Q: The target is a lipocalin-like domain-containing protein from Bacteroidota.

Target sequence: MKKLLIAIAVVGLMYSCGGSSQKPQEEPKADSTLIADTHNARTSLDYMGSYTGKLPTASGEGMNITIELGDSTFVKKTQYVGKKETFEEKGKYSWNNEGNTVILDGIKDAPSKYFVGENTLTQLDMEGNRITGDMAELYVLKKQ

Starting minibinder: SEEEVLKELKLIDIEIGYLIRKKLREAETVEEYKKAVQILKDFDNPKFDDVVKKFEEIIEELEQ

Folding the sequences together gives this model.
Amino acid sequence: MKKLLIAIAVVGLMYSCGGSSQKPQEEPKADSTLIADTHNARTSLDYMGSYTGKLPTASGEGMNITIELGDSTFVKKTQYVGKKETFEEKGKYSWNNEGNTVILDGIKDAPSKYFVGENTLTQLDMEGNRITGDMAELYVLKKQ
Amino acid sequence: SEEEVLKELKLIDIEIGYLIRKKLREAETVEEYKKAVQILKDFDNPKFDDVVKKFEEIIEELEQ
Repeated sequence: MKKLLIAIAVVGLMYSCGGSSQKPQEEPKADSTLIADTHNARTSLDYMGSYTGKLPTASGEGMNITIELGDSTFVKKTQYVGKKETFEEKGKYSWNNEGNTVILDGIKDAPSKYFVGENTLTQLDMEGNRITGDMAELYVLKKQ
Repeated sequence: SEEEVLKELKLIDIEIGYLIRKKLREAETVEEYKKAVQILKDFDNPKFDDVVKKFEEIIEELEQ
């Protein structure tokens, strides 16, 4: 069986900004464990469970997303409206420093950050900001 | 190159670009590669036509 390795070889040149030395949300969790008195979604909300929503897409009629949050694991399923294929991602999630946003580890070049509300997850843009405007409500997934 | 085609796809739809890249990375045979490209074709969206054609050229190279 011939392994399709062509794409892997190109990745090295896209490595121009030294991504390994970036400081996104890599804050040590030790500070959180040493100072345990925080009032945020991580400490105060019942965030584990299954969330669904129909979100806008740049191409087509939208996508149905399901995100299941476990203790530290996620399962994300995506199905574009009217299409048969279902995409599934599994992995671990982490919290931002404020304890109000979950980050789905391993999803790096697509939206991976979700603000945690009461029985909701709100998909954030690639920079972690809320999507604003008339369509902002469409990025909310509701707990089942 | 495949990477350039995937970059074009991401500019059209970042979610599709990510998901198709993942499928292509997981493909161990040309047949699996074709199936991943077929998913994109099944969207039946003219915005993807140029990208699909470029992937089909890559498939032709892999079959030689």

A: All structures and binding outcomes here are computed predictions, not measurements.

Q: What happens when the binder changes from K to N at position 22 and F to Y at position 43?

A: K22 rests against target E89, while F43 meets target Y80 and K83. The candidate scores far below the starting design, which remains the template. No reliable pose emerges, and neither change can be blamed alone.

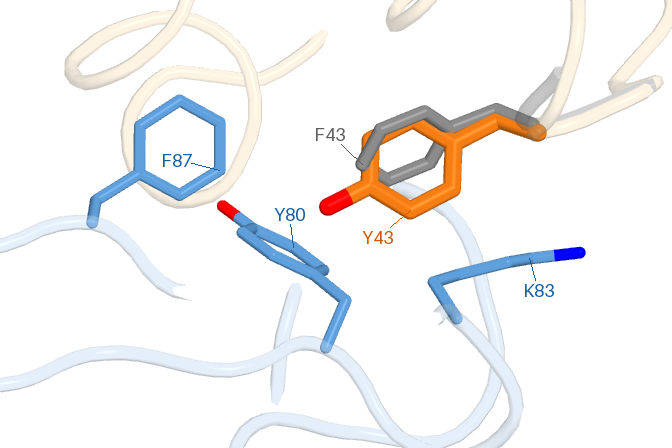
F to Y at position 43, overlaid on the template's pose near target Y80, K83 and F87, with the old side chain gray, the new one orange and target residues blue. Throughout, dashed lines are the polar contacts of just the one model drawn; the discussion ignores those that don't recur across predictions.

Q: What about I to P at position 14?

A: I14, early in the binder's second helix, touches target D109, A110 and M126. This candidate is predicted to bind worse. Proline holds no lasting contact, so the lost packing probably explains the drop.

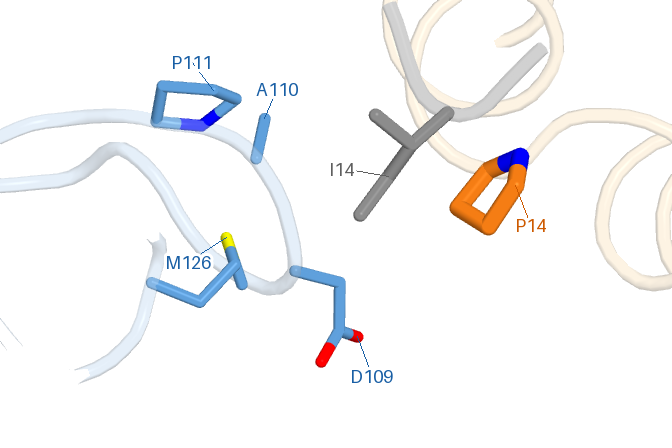
I to P at position 14, beside target D109, A110, P111 and M126.

Q: And N to D at position 45?

A: This binder loop residue only grazes target S59. The candidate scores about level with the template and is not kept. Aspartate makes no consistent contact, suggesting that this side chain contributes little.

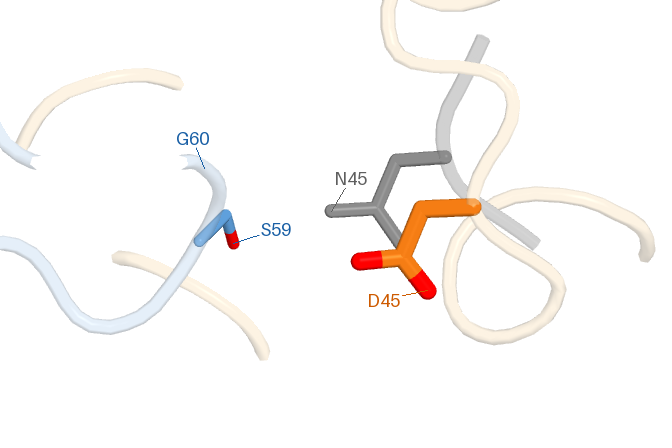
N to D at position 45, near target S59 and G60.

Q: How does K to R at position 47 fare?

A: K47, in the fourth helix, brushes target A58. Predicted binding is essentially unchanged, so the template stays. Arginine adds a hydrogen bond to the A58 backbone, apparently worth little by itself.

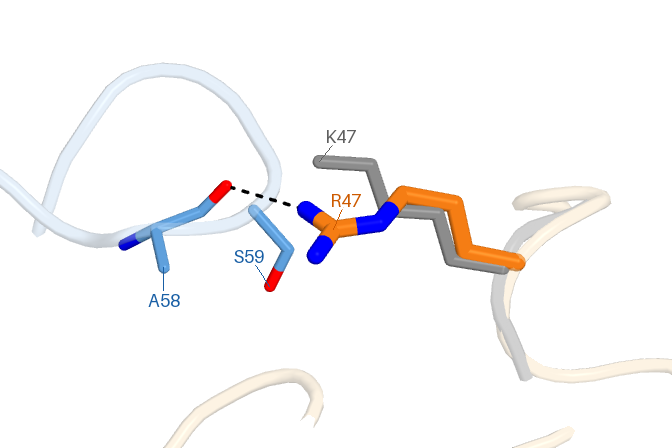
K to R at position 47, with target A58 and S59.

Q: What does I to Y at position 39 do?

A: I39, in the third helix, lies against target E85. The candidate scores much like the template, and isoleucine stays. Tyrosine contacts target K83, E85 and F87 and forms a backbone hydrogen bond to K83, while binder F43 loses its own. The gains and losses may cancel.

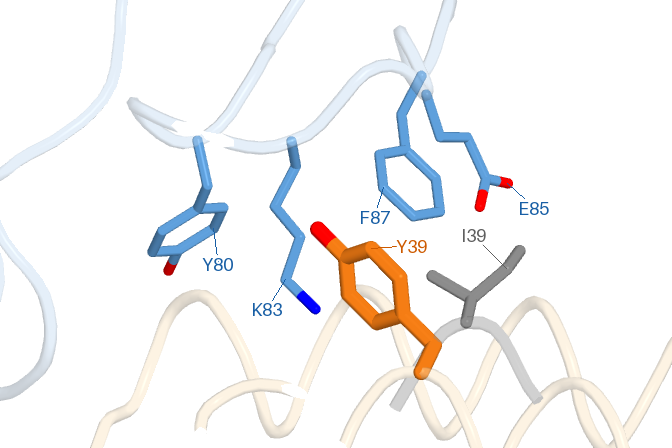
I to Y at position 39, among target Y80, K83, E85 and F87.

Q: And I to K at position 39?

A: Replacing the same isoleucine beside target E85, lysine is predicted to bind much worse. The binder has no dependable placement. Despite the nearby negative charge, this spot may need a broad nonpolar surface.

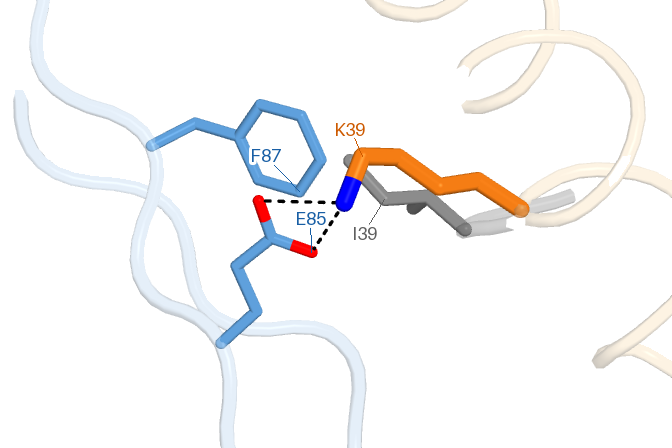
I to K at position 39, near target E85 and F87.

Q: What about I to H at position 39?

A: Again the contact at stake is with target E85. Histidine scores far below the template, with no trustworthy pose. Isoleucine and tyrosine plausibly supply hydrophobic packing that the more polar histidine and lysine cannot.

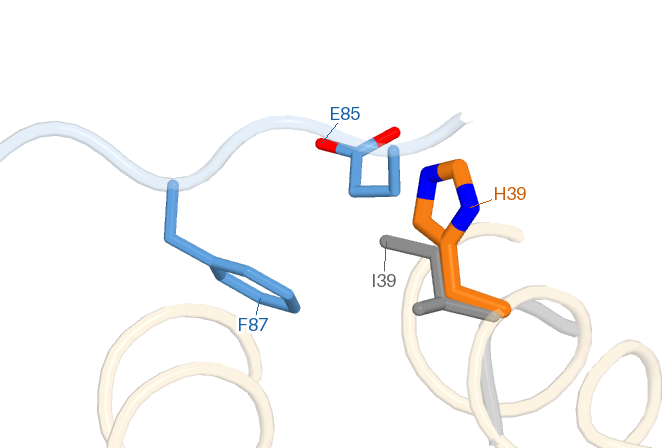
I to H at position 39, overlaid on the template's pose beside target E85 and F87.

Q: What comes of I to Y at position 12 with E to S at position 15?

A: I12, in the first helix, skims target A58, and E15, in the second, sits against target M63 and P111. The pair scores below the template. Y12 still only skims A58, S15 reaches just M63, and binder I14 loses target D109 and M126. Thinner packing may be responsible, though neither change is isolated.

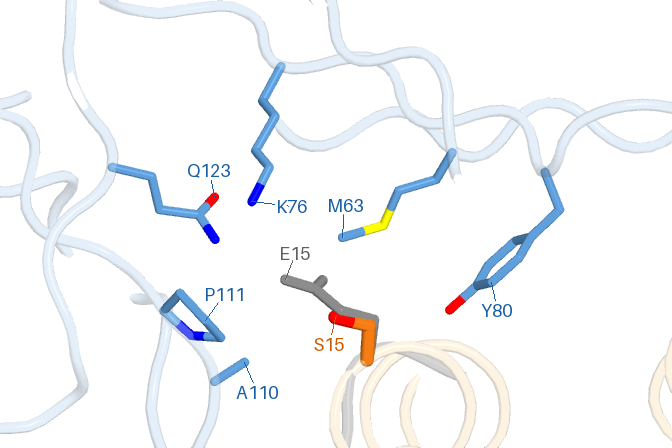
E to S at position 15, with target M63, K76, Y80 and P111.

Q: And K to Y at position 10 with I to W at position 16?

A: K10 hardly reaches target D109, while I16 lies against target Y80 and hydrogen-bonds to it through the backbone. This candidate is predicted to bind worse. Y10 meets D109, and W16 touches target Y80 and F87 without the hydrogen bond. Binder L19 also loses target T78, so tryptophan may crowd the site, but either change could be the cause.

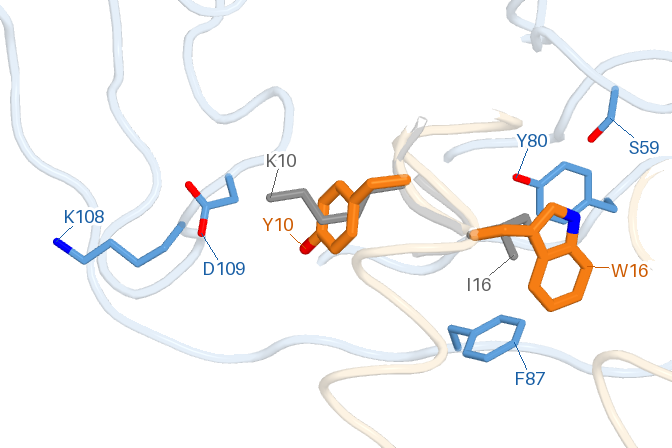
I to W at position 16 and K to Y at position 10, near target Y80, F87 and D109.

Q: How about I to L at position 16 with K to R at position 47?

A: I16 engages target Y80, and K47 lightly touches target A58. The candidate scores above the template and replaces it, carrying both changes forward. L16 keeps the Y80 packing without the hydrogen bond, R47 bonds to the A58 backbone, and binder I39 gains target F87. Since arginine alone makes no clear difference, leucine probably drives the gain, alone or together with it, perhaps because it suits a helix better than isoleucine.

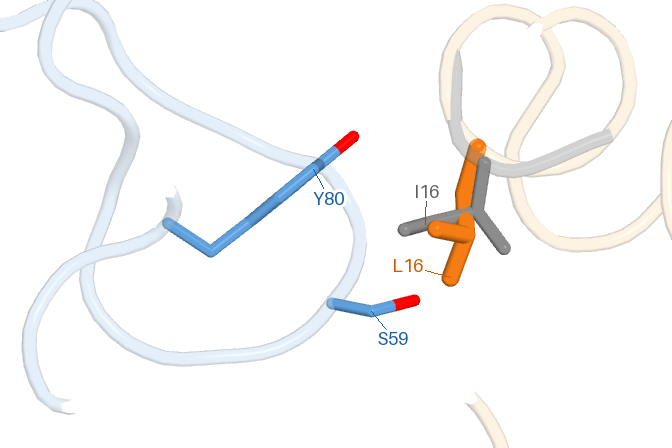
I to L at position 16, beside target S59 and Y80.

Q: What happens with E to I at position 15?

A: In this template, E15 touches target M63 and P111 and forms a salt bridge with target K76. The candidate is predicted to bind better and becomes the template. Isoleucine gives up the salt bridge but keeps M63 and P111, nonpolar neighbors that likely prefer a hydrophobic partner to a charged one.

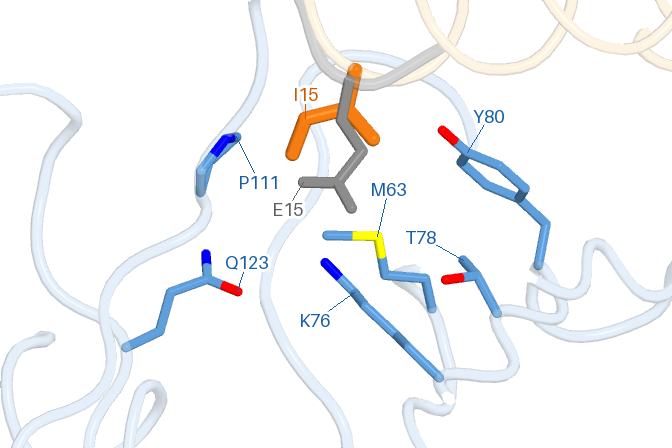
E to I at position 15, among target M63, K76, T78 and P111.

Q: And L to G at position 16?

A: L16 leans on target Y80. Glycine scores far below it. The binder shifts, and although G16 makes a backbone hydrogen bond to Y80, binder I39 loses target F87 and binder F43 loses target S59. Removing the side chain probably costs both packing and helix stability.

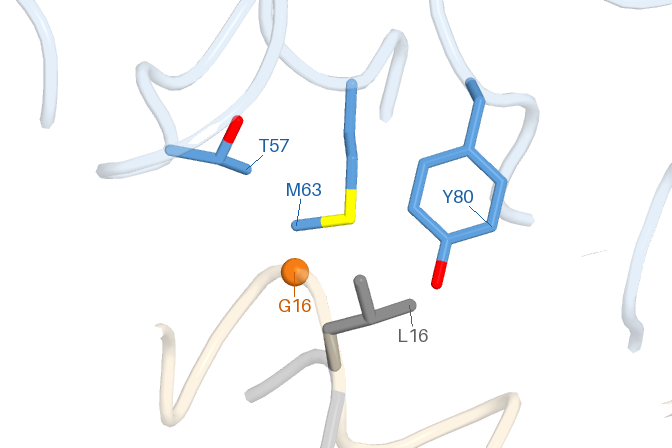
L to G at position 16, with the template overlaid on the new pose near target T57, M63 and Y80.

Q: What does Y to V at position 18 do?

A: Y18, in the second helix, spans target E89, I107, D109 and A110 and hydrogen-bonds to E89. The candidate is predicted to bind far worse. Valine retains only D109 and A110, apparently being too short to cover the patch.

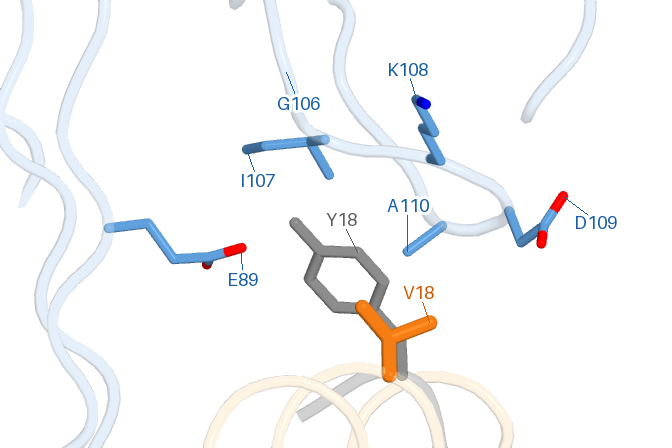
Y to V at position 18, facing target E89, I107, D109 and A110.

Q: What about D to F at position 13?

A: D13, in the loop before the second helix, touches target A58 and hydrogen-bonds to both the side chain and backbone of target S59. This change scores far below the template and leaves the pose uncertain. A phenyl ring cannot replace those bonds, which likely anchor the binder.

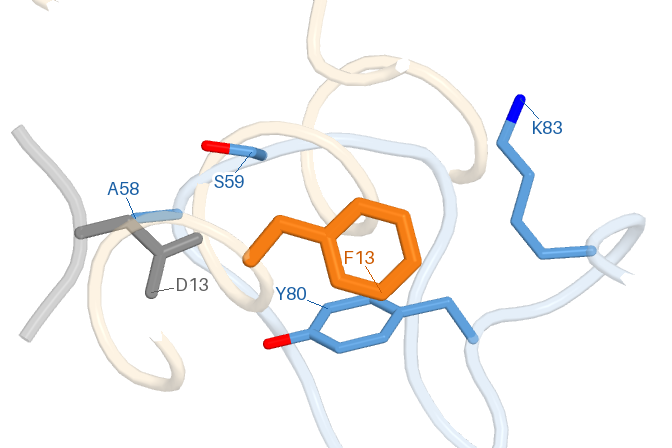
D to F at position 13, overlaid on the template's pose by target A58, S59, Y80 and K83.

Q: And K to R at position 23 with R to Y at position 47?

A: K23 lies along target F87, and R47 bonds to the backbone of target A58. Together they yield a candidate predicted to bind much worse. With no reliable pose, contacts cannot show which change matters or why.

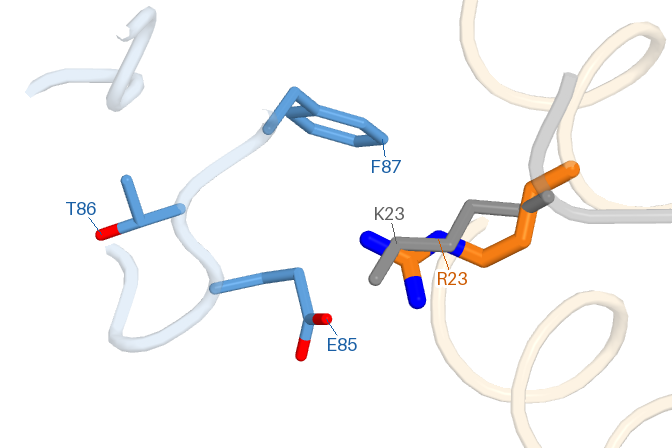
K to R at position 23, overlaid on the template's pose near target E85, T86 and F87.

Q: How does Y to M at position 18 with L to M at position 19 fare?

A: Y18 covers the patch around target E89 and I107, and L19 contacts target T78 and F87. The candidate scores far below the template, without a convincing placement. Flexible methionines may fit less firmly, though their separate effects are unknown.

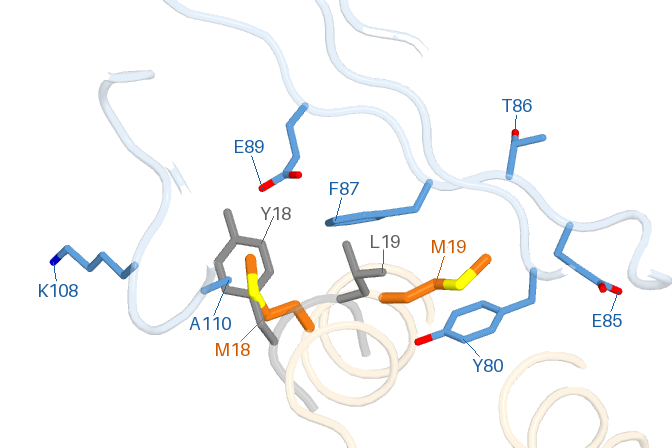
Y to M at position 18 and L to M at position 19, near target Y80, F87, E89 and A110.

Q: What about L to H at position 19?

A: Leucine sits against target T78 and F87. With histidine, the candidate is predicted to bind better and becomes the template. H19 keeps both contacts, adds packing against target Y80, and hydrogen-bonds to target Y80 and E89, while binder Y18 loses its bond to E89. A compact polar ring seems to suit this partly aromatic, partly polar surface.

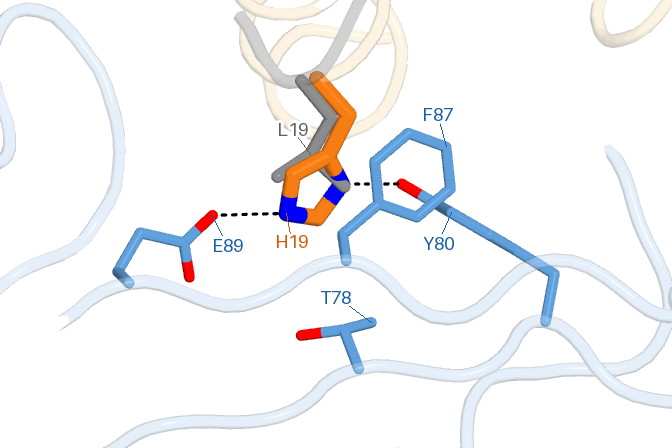
L to H at position 19, among target T78, Y80, F87 and E89.

Q: And H to Y at position 19 with F to T at position 43?

A: H19 engages target T78, Y80, F87 and E89, and F43 rests on target Y80 and K83. The pair scores far below the template, and no dependable pose results. Tyrosine may be too large, or threonine too small, but the effects cannot be separated.

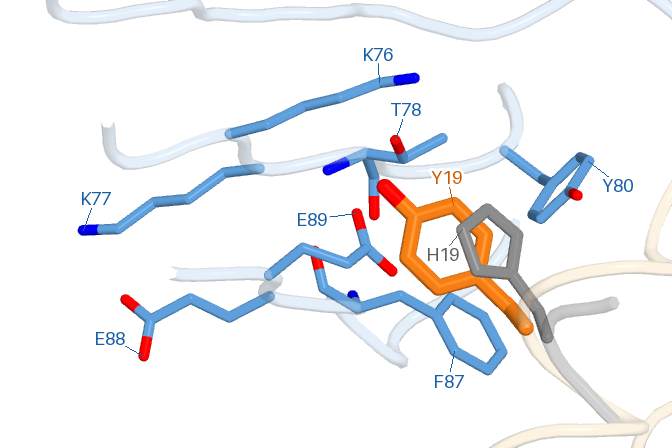
H to Y at position 19, overlaid on the template's pose by target T78, Y80, F87 and E89.

Q: What happens with R to M at position 21?

A: R21, in the second helix, has no persistent target contact. The candidate is predicted to bind far worse. Methionine has none either, but binder H19 loses target T78 and Y80. The effect looks indirect, and the contacts do not explain how it arises.

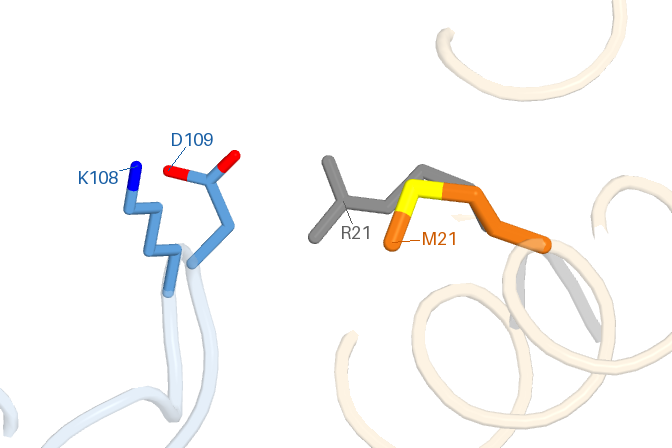
R to M at position 21, near target K108 and D109.

Q: Which design comes out best overall?

A: It carries E to I at position 15, I to L at position 16, L to H at position 19 and K to R at position 47. It scores far above the starting design, with a confidently predicted interface.

Final sequence: SEEEVLKELKLIDIILGYHIRKKLREAETVEEYKKAVQILKDFDNPRFDDVVKKFEEIIEELEQ

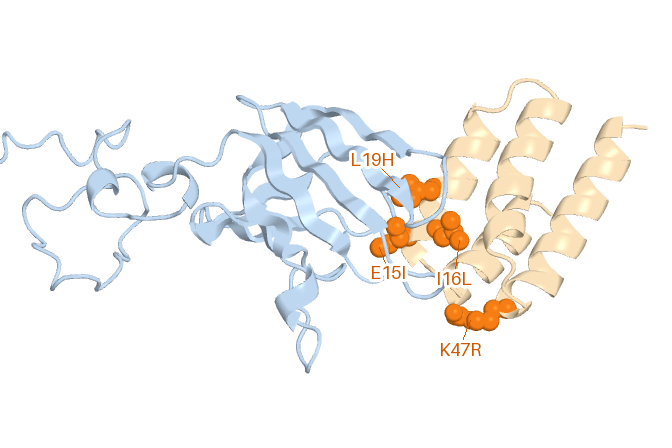
The whole final complex, with the target pale blue, the binder pale orange and side chains that differ from the start as orange spheres.

Q: What does this target want from a binder?

A: The predictions favor an interface centered on the binder's second helix. They prefer a hydrophobic residue at position 15 against target M63 and P111, and leucine at 16 against target Y80. Tyrosine at 18 reaches from target E89 to A110, and histidine at 19 both packs and hydrogen-bonds among target T78, Y80, F87 and E89.

Around that helix, they favor keeping binder D13 bonded to target S59, and isoleucine or tyrosine at 39 near target E85 and F87. Binder F43 against target Y80 and K83 also seems worth keeping, though it is only changed in pairs. Conservative changes at binder positions 45 and 47 matter little alone.

In the binder, the predictions argue against phenylalanine at 13, proline at 14, much smaller residues at 16 or 18, lysine or histidine at 39, and methionine in place of R21.